User: The target is the flagellar secretion chaperone FliS, from Gammaproteobacteria.

Target sequence: MYQRNLKAYKATSVAADLAVADPHRVIQLMMQGVLERLAQAKGAIERRDMEAKSTAVSKAQGLLHGLQDALDMSQGAIAEDLYSLYSYMDERIWDASLALDVAPIEEVMALMVTIKSGWDQLPDSAKQQGYQMRQQLGEL

Starting binder sequence: RSLAAVARVARRNPVLFFLSHLPVAGYVREWRRDLANGDDGTTAGSIYMDRIAFLLSDEDDPEAFRRAR

Co-folded model of the target and the binder:
Amino acid sequence: MYQRNLKAYKATSVAADLAVADPHRVIQLMMQGVLERLAQAKGAIERRDMEAKSTAVSKAQGLLHGLQDALDMSQGAIAEDLYSLYSYMDERIWDASLALDVAPIEEVMALMVTIKSGWDQLPDSAKQQGYQMRQQLGEL
Amino acid sequence: RSLAAVARVARRNPVLFFLSHLPVAGYVREWRRDLANGDDGTTAGSIYMDRIAFLLSDEDDPEAFRRAR
Repeated sequence: MYQRNLKAYKATSVAADLAVADPHRVIQLMMQGVLERLAQAKGAIERRDMEAKSTAVSKAQGLLHGLQDALDMSQGAIAEDLYSLYSYMDERIWDASLALDVAPIEEVMALMVTIKSGWDQLPDSAKQQGYQMRQQLGEL
Repeated sequence: RSLAAVARVARRNPVLFFLSHLPVAGYVREWRRDLANGDDGTTAGSIYMDRIAFLLSDEDDPEAFRRAR
């Protein structure tokens, strides 16, 4: 009973956040999620909890793949650079997991902090202009 | 370096930085439509958003997550 209620509560909280999130907020949540999963992976490596490490690494890589899948490659060099950067981060997380070494995880966390900082600081006018351009490209 | 290029574009052309990830808006729209209609979530957007919801959750087992939904 408590476990079903706890799972329903947690699923509702995540679904509620996503259900009201605009596209900028969805990406923001994914970037935050990468950082949180990497922090969990570092802690798991430090305490030698290999099951927790595997789960955290898998979810961090899944979120990076989700960020790649959200890229519009028609946007040119910025999309290509982001794709390559997310791929590099994925490789470095794998390296850290194999070696049980937190240093590549710390490198990826620093990279994601830089990207997320730029994402968080997007001005409202840039977001409004982007939504308007999307609507003109066939979104009703 | 790629990181430096991304940081420069985010400051100088924030609209392009935002637009580079904007396909997620299509995924969200499809997902919300499927939820409103009671559909099984077979669209690309629902598949994407269900995956993201799992990855952001505290549930470790994707089958258990699907059952809780």

Expert: Every structure here, and every gain, loss or lack of change in binding, is computed rather than measured.

User: What's the predicted effect on binding of serine in place of the binder's Asp61?

Expert: Neutral. Neither side chain makes steady contact with the target from this loop position, so removing the charge probably matters little. The starting binder remains the working design.

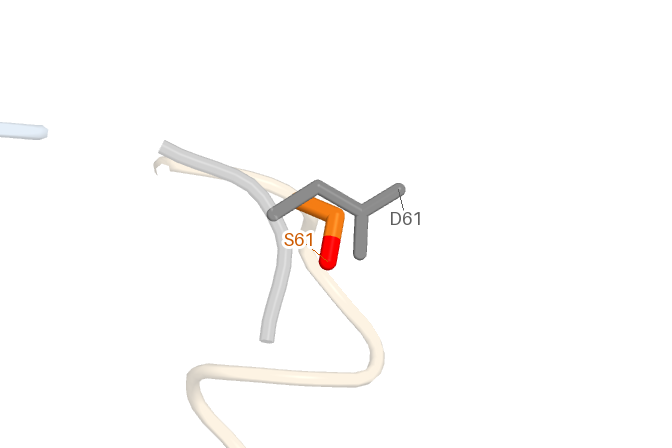
Serine in place of Asp61, with no target residue near enough to draw; close-ups show old side chains in gray, new ones in orange and target residues in blue. Here and below, any dashes link polar atoms that lie close in one sampled model; the discussion ignores those that don't recur across predictions.

User: Evaluate the effect on affinity of isoleucine in place of Leu22.

Expert: No discernible effect is predicted. In the binder's second helix, leucine lies against the target's Tyr131 and Arg134. Isoleucine retains only Arg134, suggesting that the tyrosine contact is dispensable. Leucine stays.

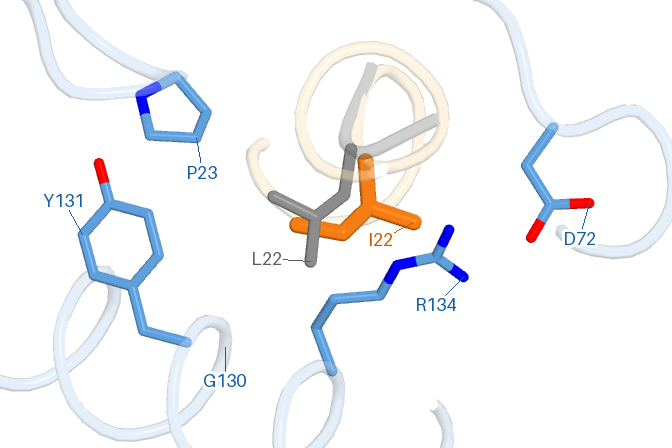
Isoleucine in place of Leu22, with target residues including Tyr131 and Arg134.

User: With phenylalanine in place of Tyr48, would binding suffer?

Expert: No, it is predicted to hold steady. This third-helix tyrosine rests against the target's Gly66 and Asp69 and hydrogen bonds to the Gly66 backbone. Phenylalanine loses that bond but keeps both neighbours and adds the target's Met30, so the hydroxyl seems optional. Tyrosine stays.

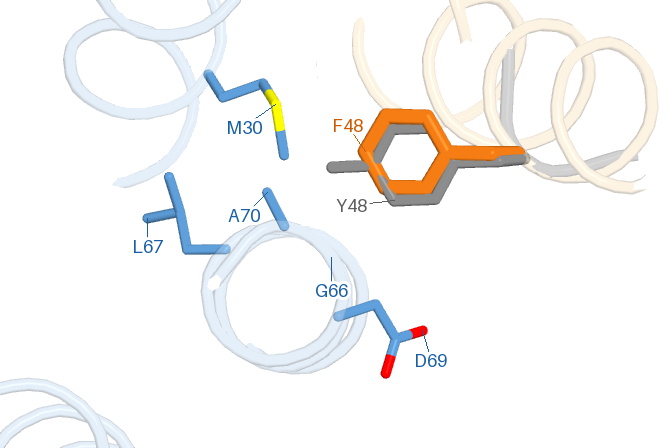
Phenylalanine in place of Tyr48, with the target's Met30, Gly66 and Asp69.

User: Is tyrosine in place of Arg32 expected to increase affinity?

Expert: No; a decrease is expected. From the second helix, arginine hydrogen bonds to the backbone of the target's Leu18, Ala19 and Ala21, whereas tyrosine only grazes Ala19. A rigid ring probably cannot replace a flexible side chain that offers several donors to backbone carbonyls. Arginine stays.

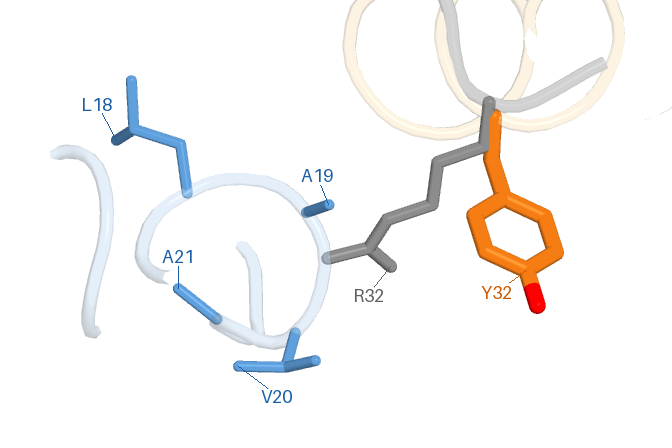
Tyrosine in place of Arg32, with the target's Leu18 through Ala21.

User: What's the predicted effect of aspartate in place of Glu59?

Expert: Neutral. The shorter loop residue loses a salt bridge to the target's Lys7 but keeps its backbone hydrogen bond to the target's Lys59. The binder's Asp58 also gains a salt bridge to the target's Arg37, which may compensate. Glutamate stays.

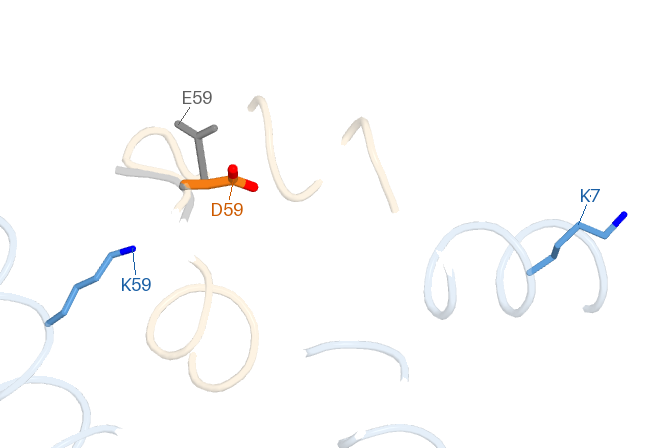
Aspartate in place of Glu59, with the target's Lys7 and Lys59.

User: Evaluate a trial combining arginine in place of Ser2, histidine in place of Arg29 and serine in place of Tyr48.

Expert: Predicted affinity falls sharply, and none is kept. Near the binder's N-terminus, Arg2 turns a simple contact with the target's Asp81 into a salt bridge. His29 removes a positive charge near the target's Arg134 but makes no steady contact.

Ser48 loses the tyrosine's contacts, and the binder's Arg51 loses its salt bridge to the target's Asp69. Since phenylalanine is tolerated at 48, the missing ring is a plausible cause, though this trial cannot isolate it.

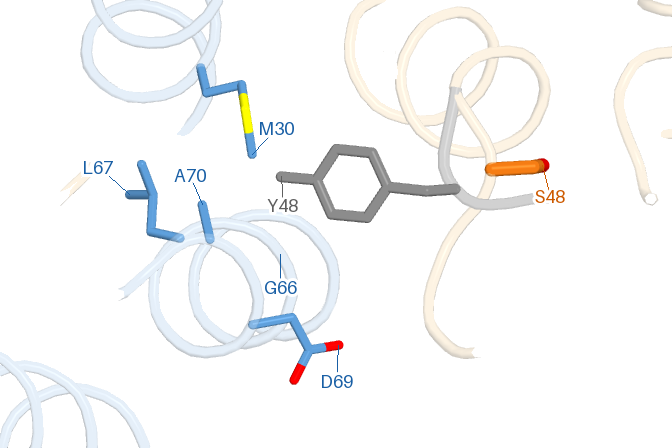
Serine in place of Tyr48, with the target's Met30, Gly66 and Asp69.

User: Would binding suffer with aspartate in place of Phe18, valine in place of Leu19 and phenylalanine in place of Leu56?

Expert: Yes, it is predicted to suffer greatly, and the binder shifts position. Second-helix Phe18 nestles among the target's His24, Trp119, Leu122, Lys127, Gly130 and Tyr131; aspartate makes no steady contact there. Val19 trades the target's Gln75, Gly130 and Met133 for His24, while third-helix Phe56 trades the target's Leu18 for Gly33.

A charge is likely unwelcome in Phe18's largely hydrophobic pocket, but the other replacements may contribute. All are dropped.

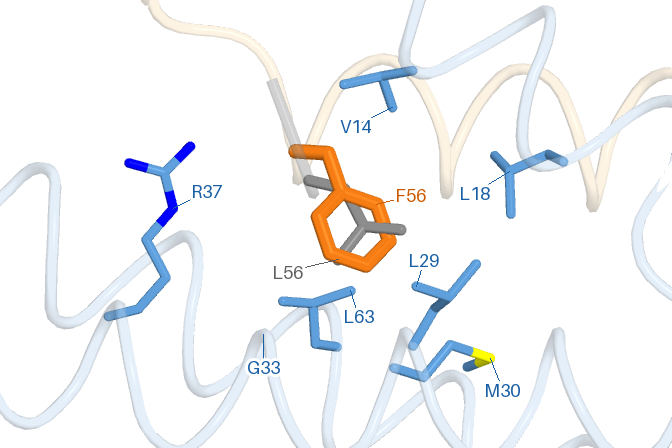
Phenylalanine in place of Leu56, with target residues including Val14, Leu18, Leu29, Gly33 and Leu63.

User: Is leucine in place of Trp31 expected to increase affinity?

Expert: No; no change is expected. This second-helix tryptophan covers the target's Leu18 and Ala19. Leucine reaches only Ala19, but the binder's Ile52 picks up the Leu18 contact, perhaps making the large ring unnecessary. Tryptophan stays.

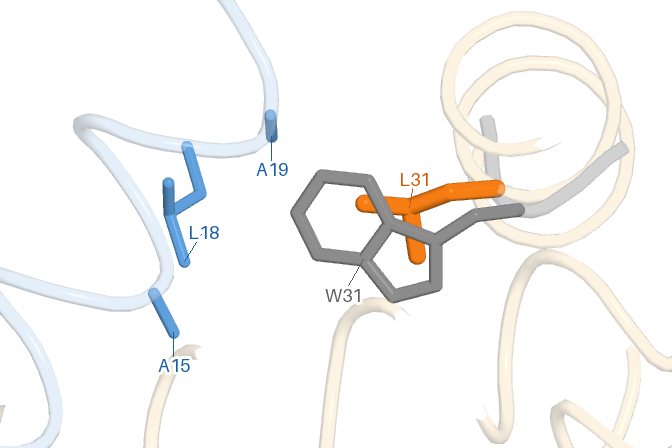
Leucine in place of Trp31, with the target's Ala15, Leu18 and Ala19.

User: What's the predicted effect of phenylalanine in place of Leu22, glutamine in place of Leu56 and leucine in place of Ala64?

Expert: Neutral. Phe22 keeps the target's Tyr131 and Arg134. Gln56 retains contact with the target's Val14 and Leu63 and a backbone bond to Arg37; it loses Leu18 and now hydrogen bonds to the Leu29 backbone, which may offset its polarity. In the fourth helix, where alanine has no steady contact, Leu64 just brushes the target's Gln3 and Lys7. Individual effects could cancel, and none is carried forward.

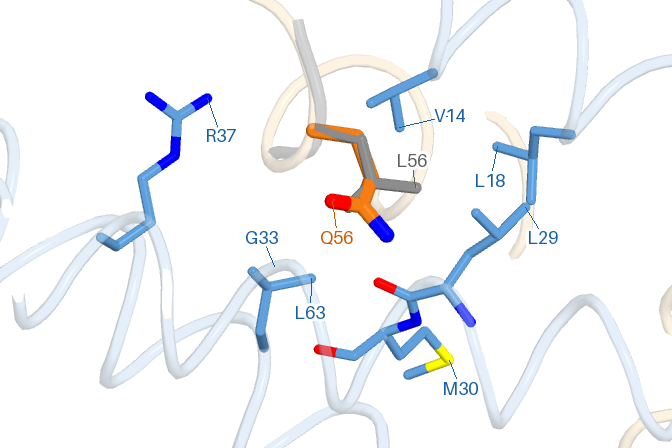
Glutamine in place of Leu56, with target residues including Val14, Leu29, Arg37 and Leu63.

User: Evaluate the effect of proline in place of Ile52.

Expert: Predicted affinity drops steeply. Isoleucine sits against the target's Met30, while the proline variant cannot be placed reliably on the target. Proline lacks the backbone hydrogen that a helix needs, so it probably disrupts the binder's third helix. Isoleucine stays.

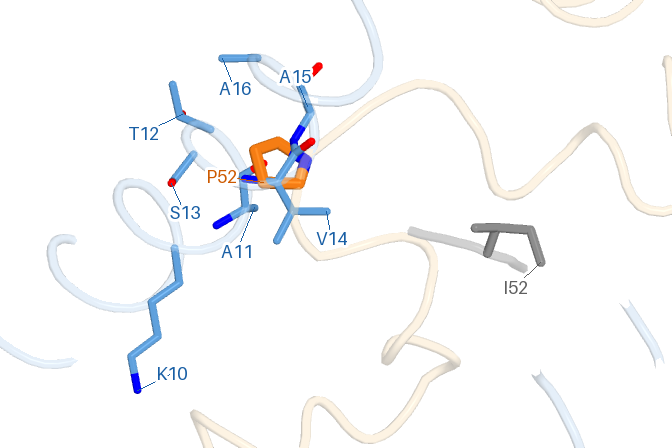
Proline in place of Ile52, with the variant overlaid on the earlier design's pose and the target's Lys10 through Ala16 drawn.

User: With isoleucine in place of Val24, would binding suffer?

Expert: No, it is predicted to hold steady. This second-helix valine meets the target's Pro23, Val26 and Ile27, and isoleucine adds Ala70. The binder's Phe17, Phe18 and Tyr48 each give up some contact, possibly cancelling any benefit. Valine stays.

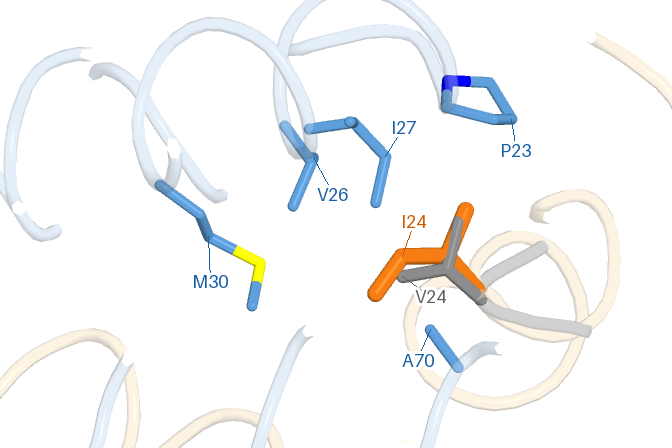
Isoleucine in place of Val24, with the target's Pro23, Val26, Ile27 and Ala70.

User: Is serine in place of Phe18 expected to increase affinity?

Expert: No; a decrease is expected. Serine only skims the target's Trp119, Leu122, Ala126 and Lys127, leaving the ring's pocket mostly empty. This lone replacement supports the idea that the site needs hydrophobic bulk. Phenylalanine stays.

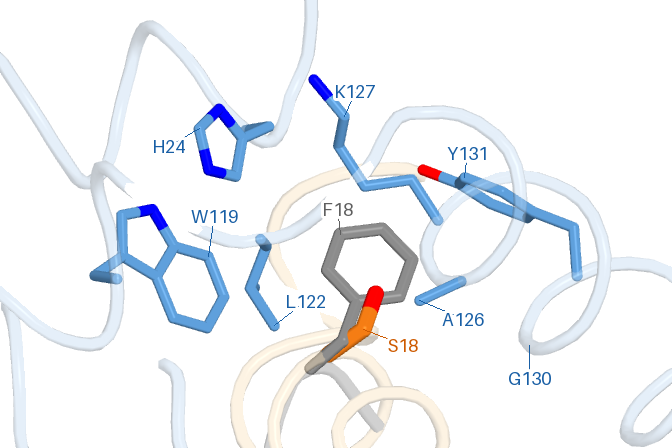
Serine in place of Phe18, with target residues including Trp119, Leu122, Lys127 and Tyr131.

User: What's the predicted effect of serine in place of Leu22?

Expert: Neutral. Like isoleucine, serine keeps the target's Arg134 and loses Tyr131. With even a small polar residue tolerated, this side chain appears to contribute little. The working design is unchanged.

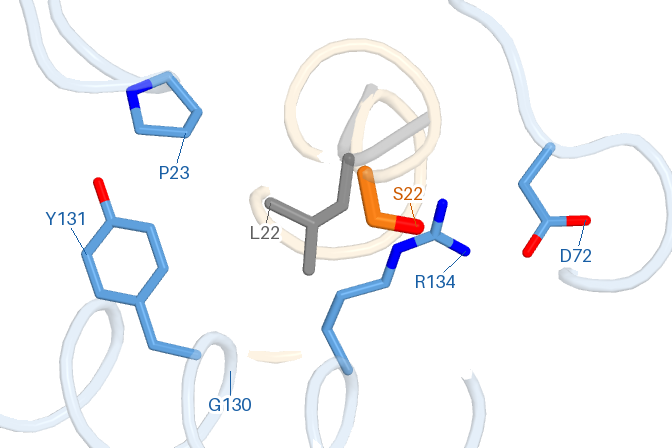
Serine in place of Leu22, with target residues including Tyr131 and Arg134.

User: Evaluate the effect of arginine in place of Pro23.

Expert: Predicted affinity increases, and Arg23 joins the working design. Both residues lie against the target's Ala70, Leu71 and Asp72 from the second helix, but arginine adds a backbone-to-backbone hydrogen bond with Ala70. The gain may come from the amide hydrogen that proline lacks, rather than from the charge.

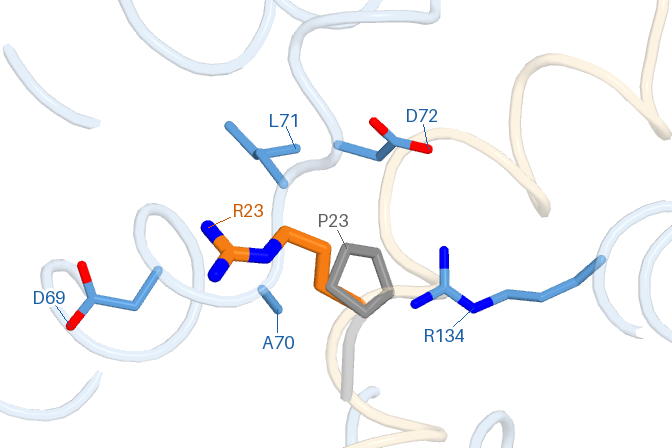
Arginine in place of Pro23, with the target's Asp69 through Asp72 and Arg134.

User: In this working design, would binding suffer with serine in place of Asp61?

Expert: No, it is again predicted to hold steady. Some contacts change elsewhere, but neither residue steadily engages the target. Aspartate stays.

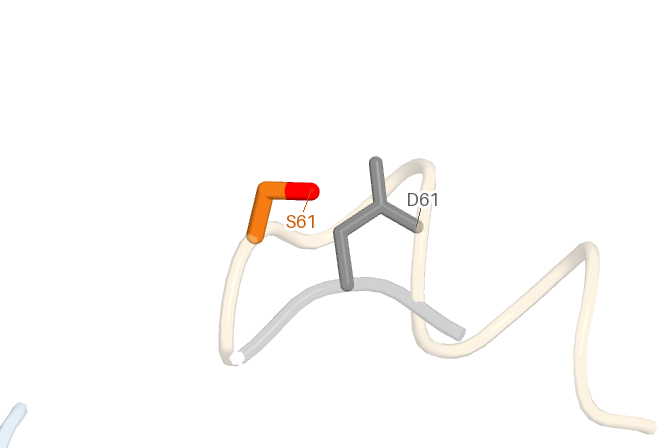
Serine in place of Asp61, with no target residue within drawing range.

User: Is valine in place of Leu19 expected to increase affinity?

Expert: Yes, an increase is expected, and Val19 is kept alongside Arg23. Both side chains touch the target's Gln75, Gly130 and Met133, so the contacts leave the gain unexplained. Valine also appears in the combination with Asp18 and Phe56, a reminder that a poor group result need not reflect every member.

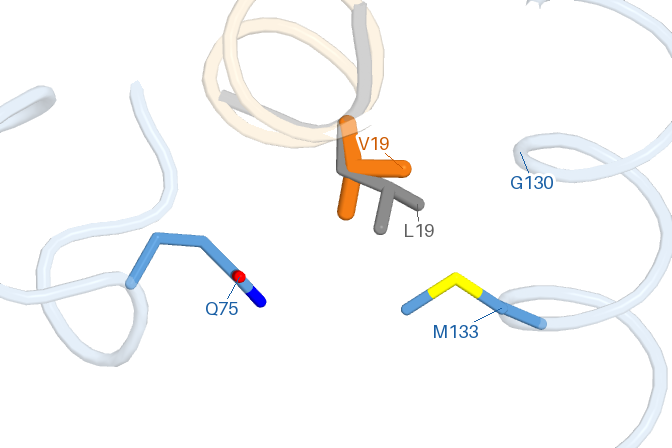
Valine in place of Leu19, with the target's Gln75, Gly130 and Met133.

User: What's the predicted effect of proline in place of Leu3, arginine in place of Val19 and tryptophan in place of Phe65?

Expert: Positive, and all are kept. In the first helix, Pro3 retains the target's Leu111 and exchanges Leu85 and Thr114 for Tyr88; proline is generally easier to accommodate at a helix's start than within it. Arg19 loses the target's Gly130, still touches Gln75 and Met133, and adds a hydrogen bond to Gln75. Fourth-helix Trp65, like phenylalanine, has no steady contact. The new bond may help, but no replacement can be credited alone.

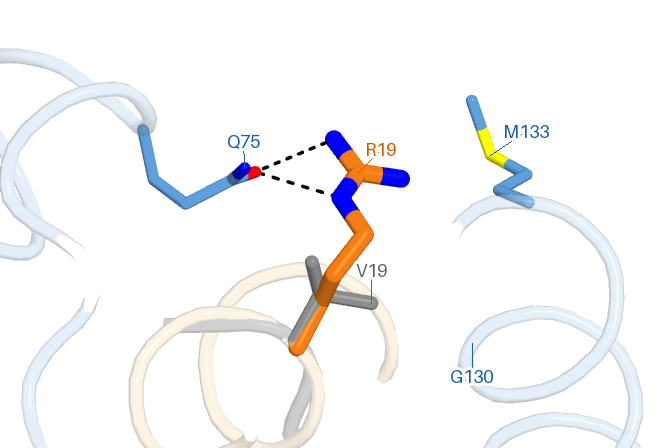
Arginine in place of Val19, with the target's Gln75, Gly130 and Met133.

User: Which design is best overall, and what does this target want?

Expert: The design with Pro3, Arg19, Arg23 and Trp65 is predicted to bind far better than the start, with a confidently modelled interface.

Final sequence: RSPAAVARVARRNPVLFFRSHLRVAGYVREWRRDLANGDDGTTAGSIYMDRIAFLLSDEDDPEAWRRAR

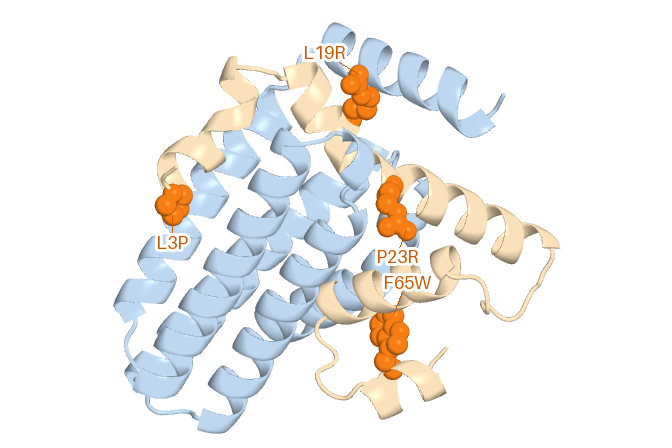
The whole final complex, with the target pale blue, the binder pale orange and side chains that differ from the start as orange spheres.

The predictions favor a large hydrophobic ring at binder position 18, among the target's Trp119, Leu122 and Tyr131, and arginine at 32, bonding to the target's backbone around Ala19. They favor arginine over proline at 23, probably for its backbone bond to the target's Ala70. At 19, valine beats leucine, and arginine works in combination.

On the third helix, they favor retaining Ile52 against the target's Met30 and, less certainly, an aromatic ring at 48. The binder's Phe17, His21 and Leu55 also make extensive contacts, though no trial tests them. Positions 22, 24, 31, 59 and 61 tolerate the replacements tried, without gain.

The predictions argue against small polar or acidic residues at 18, tyrosine at 32 and proline within the third helix.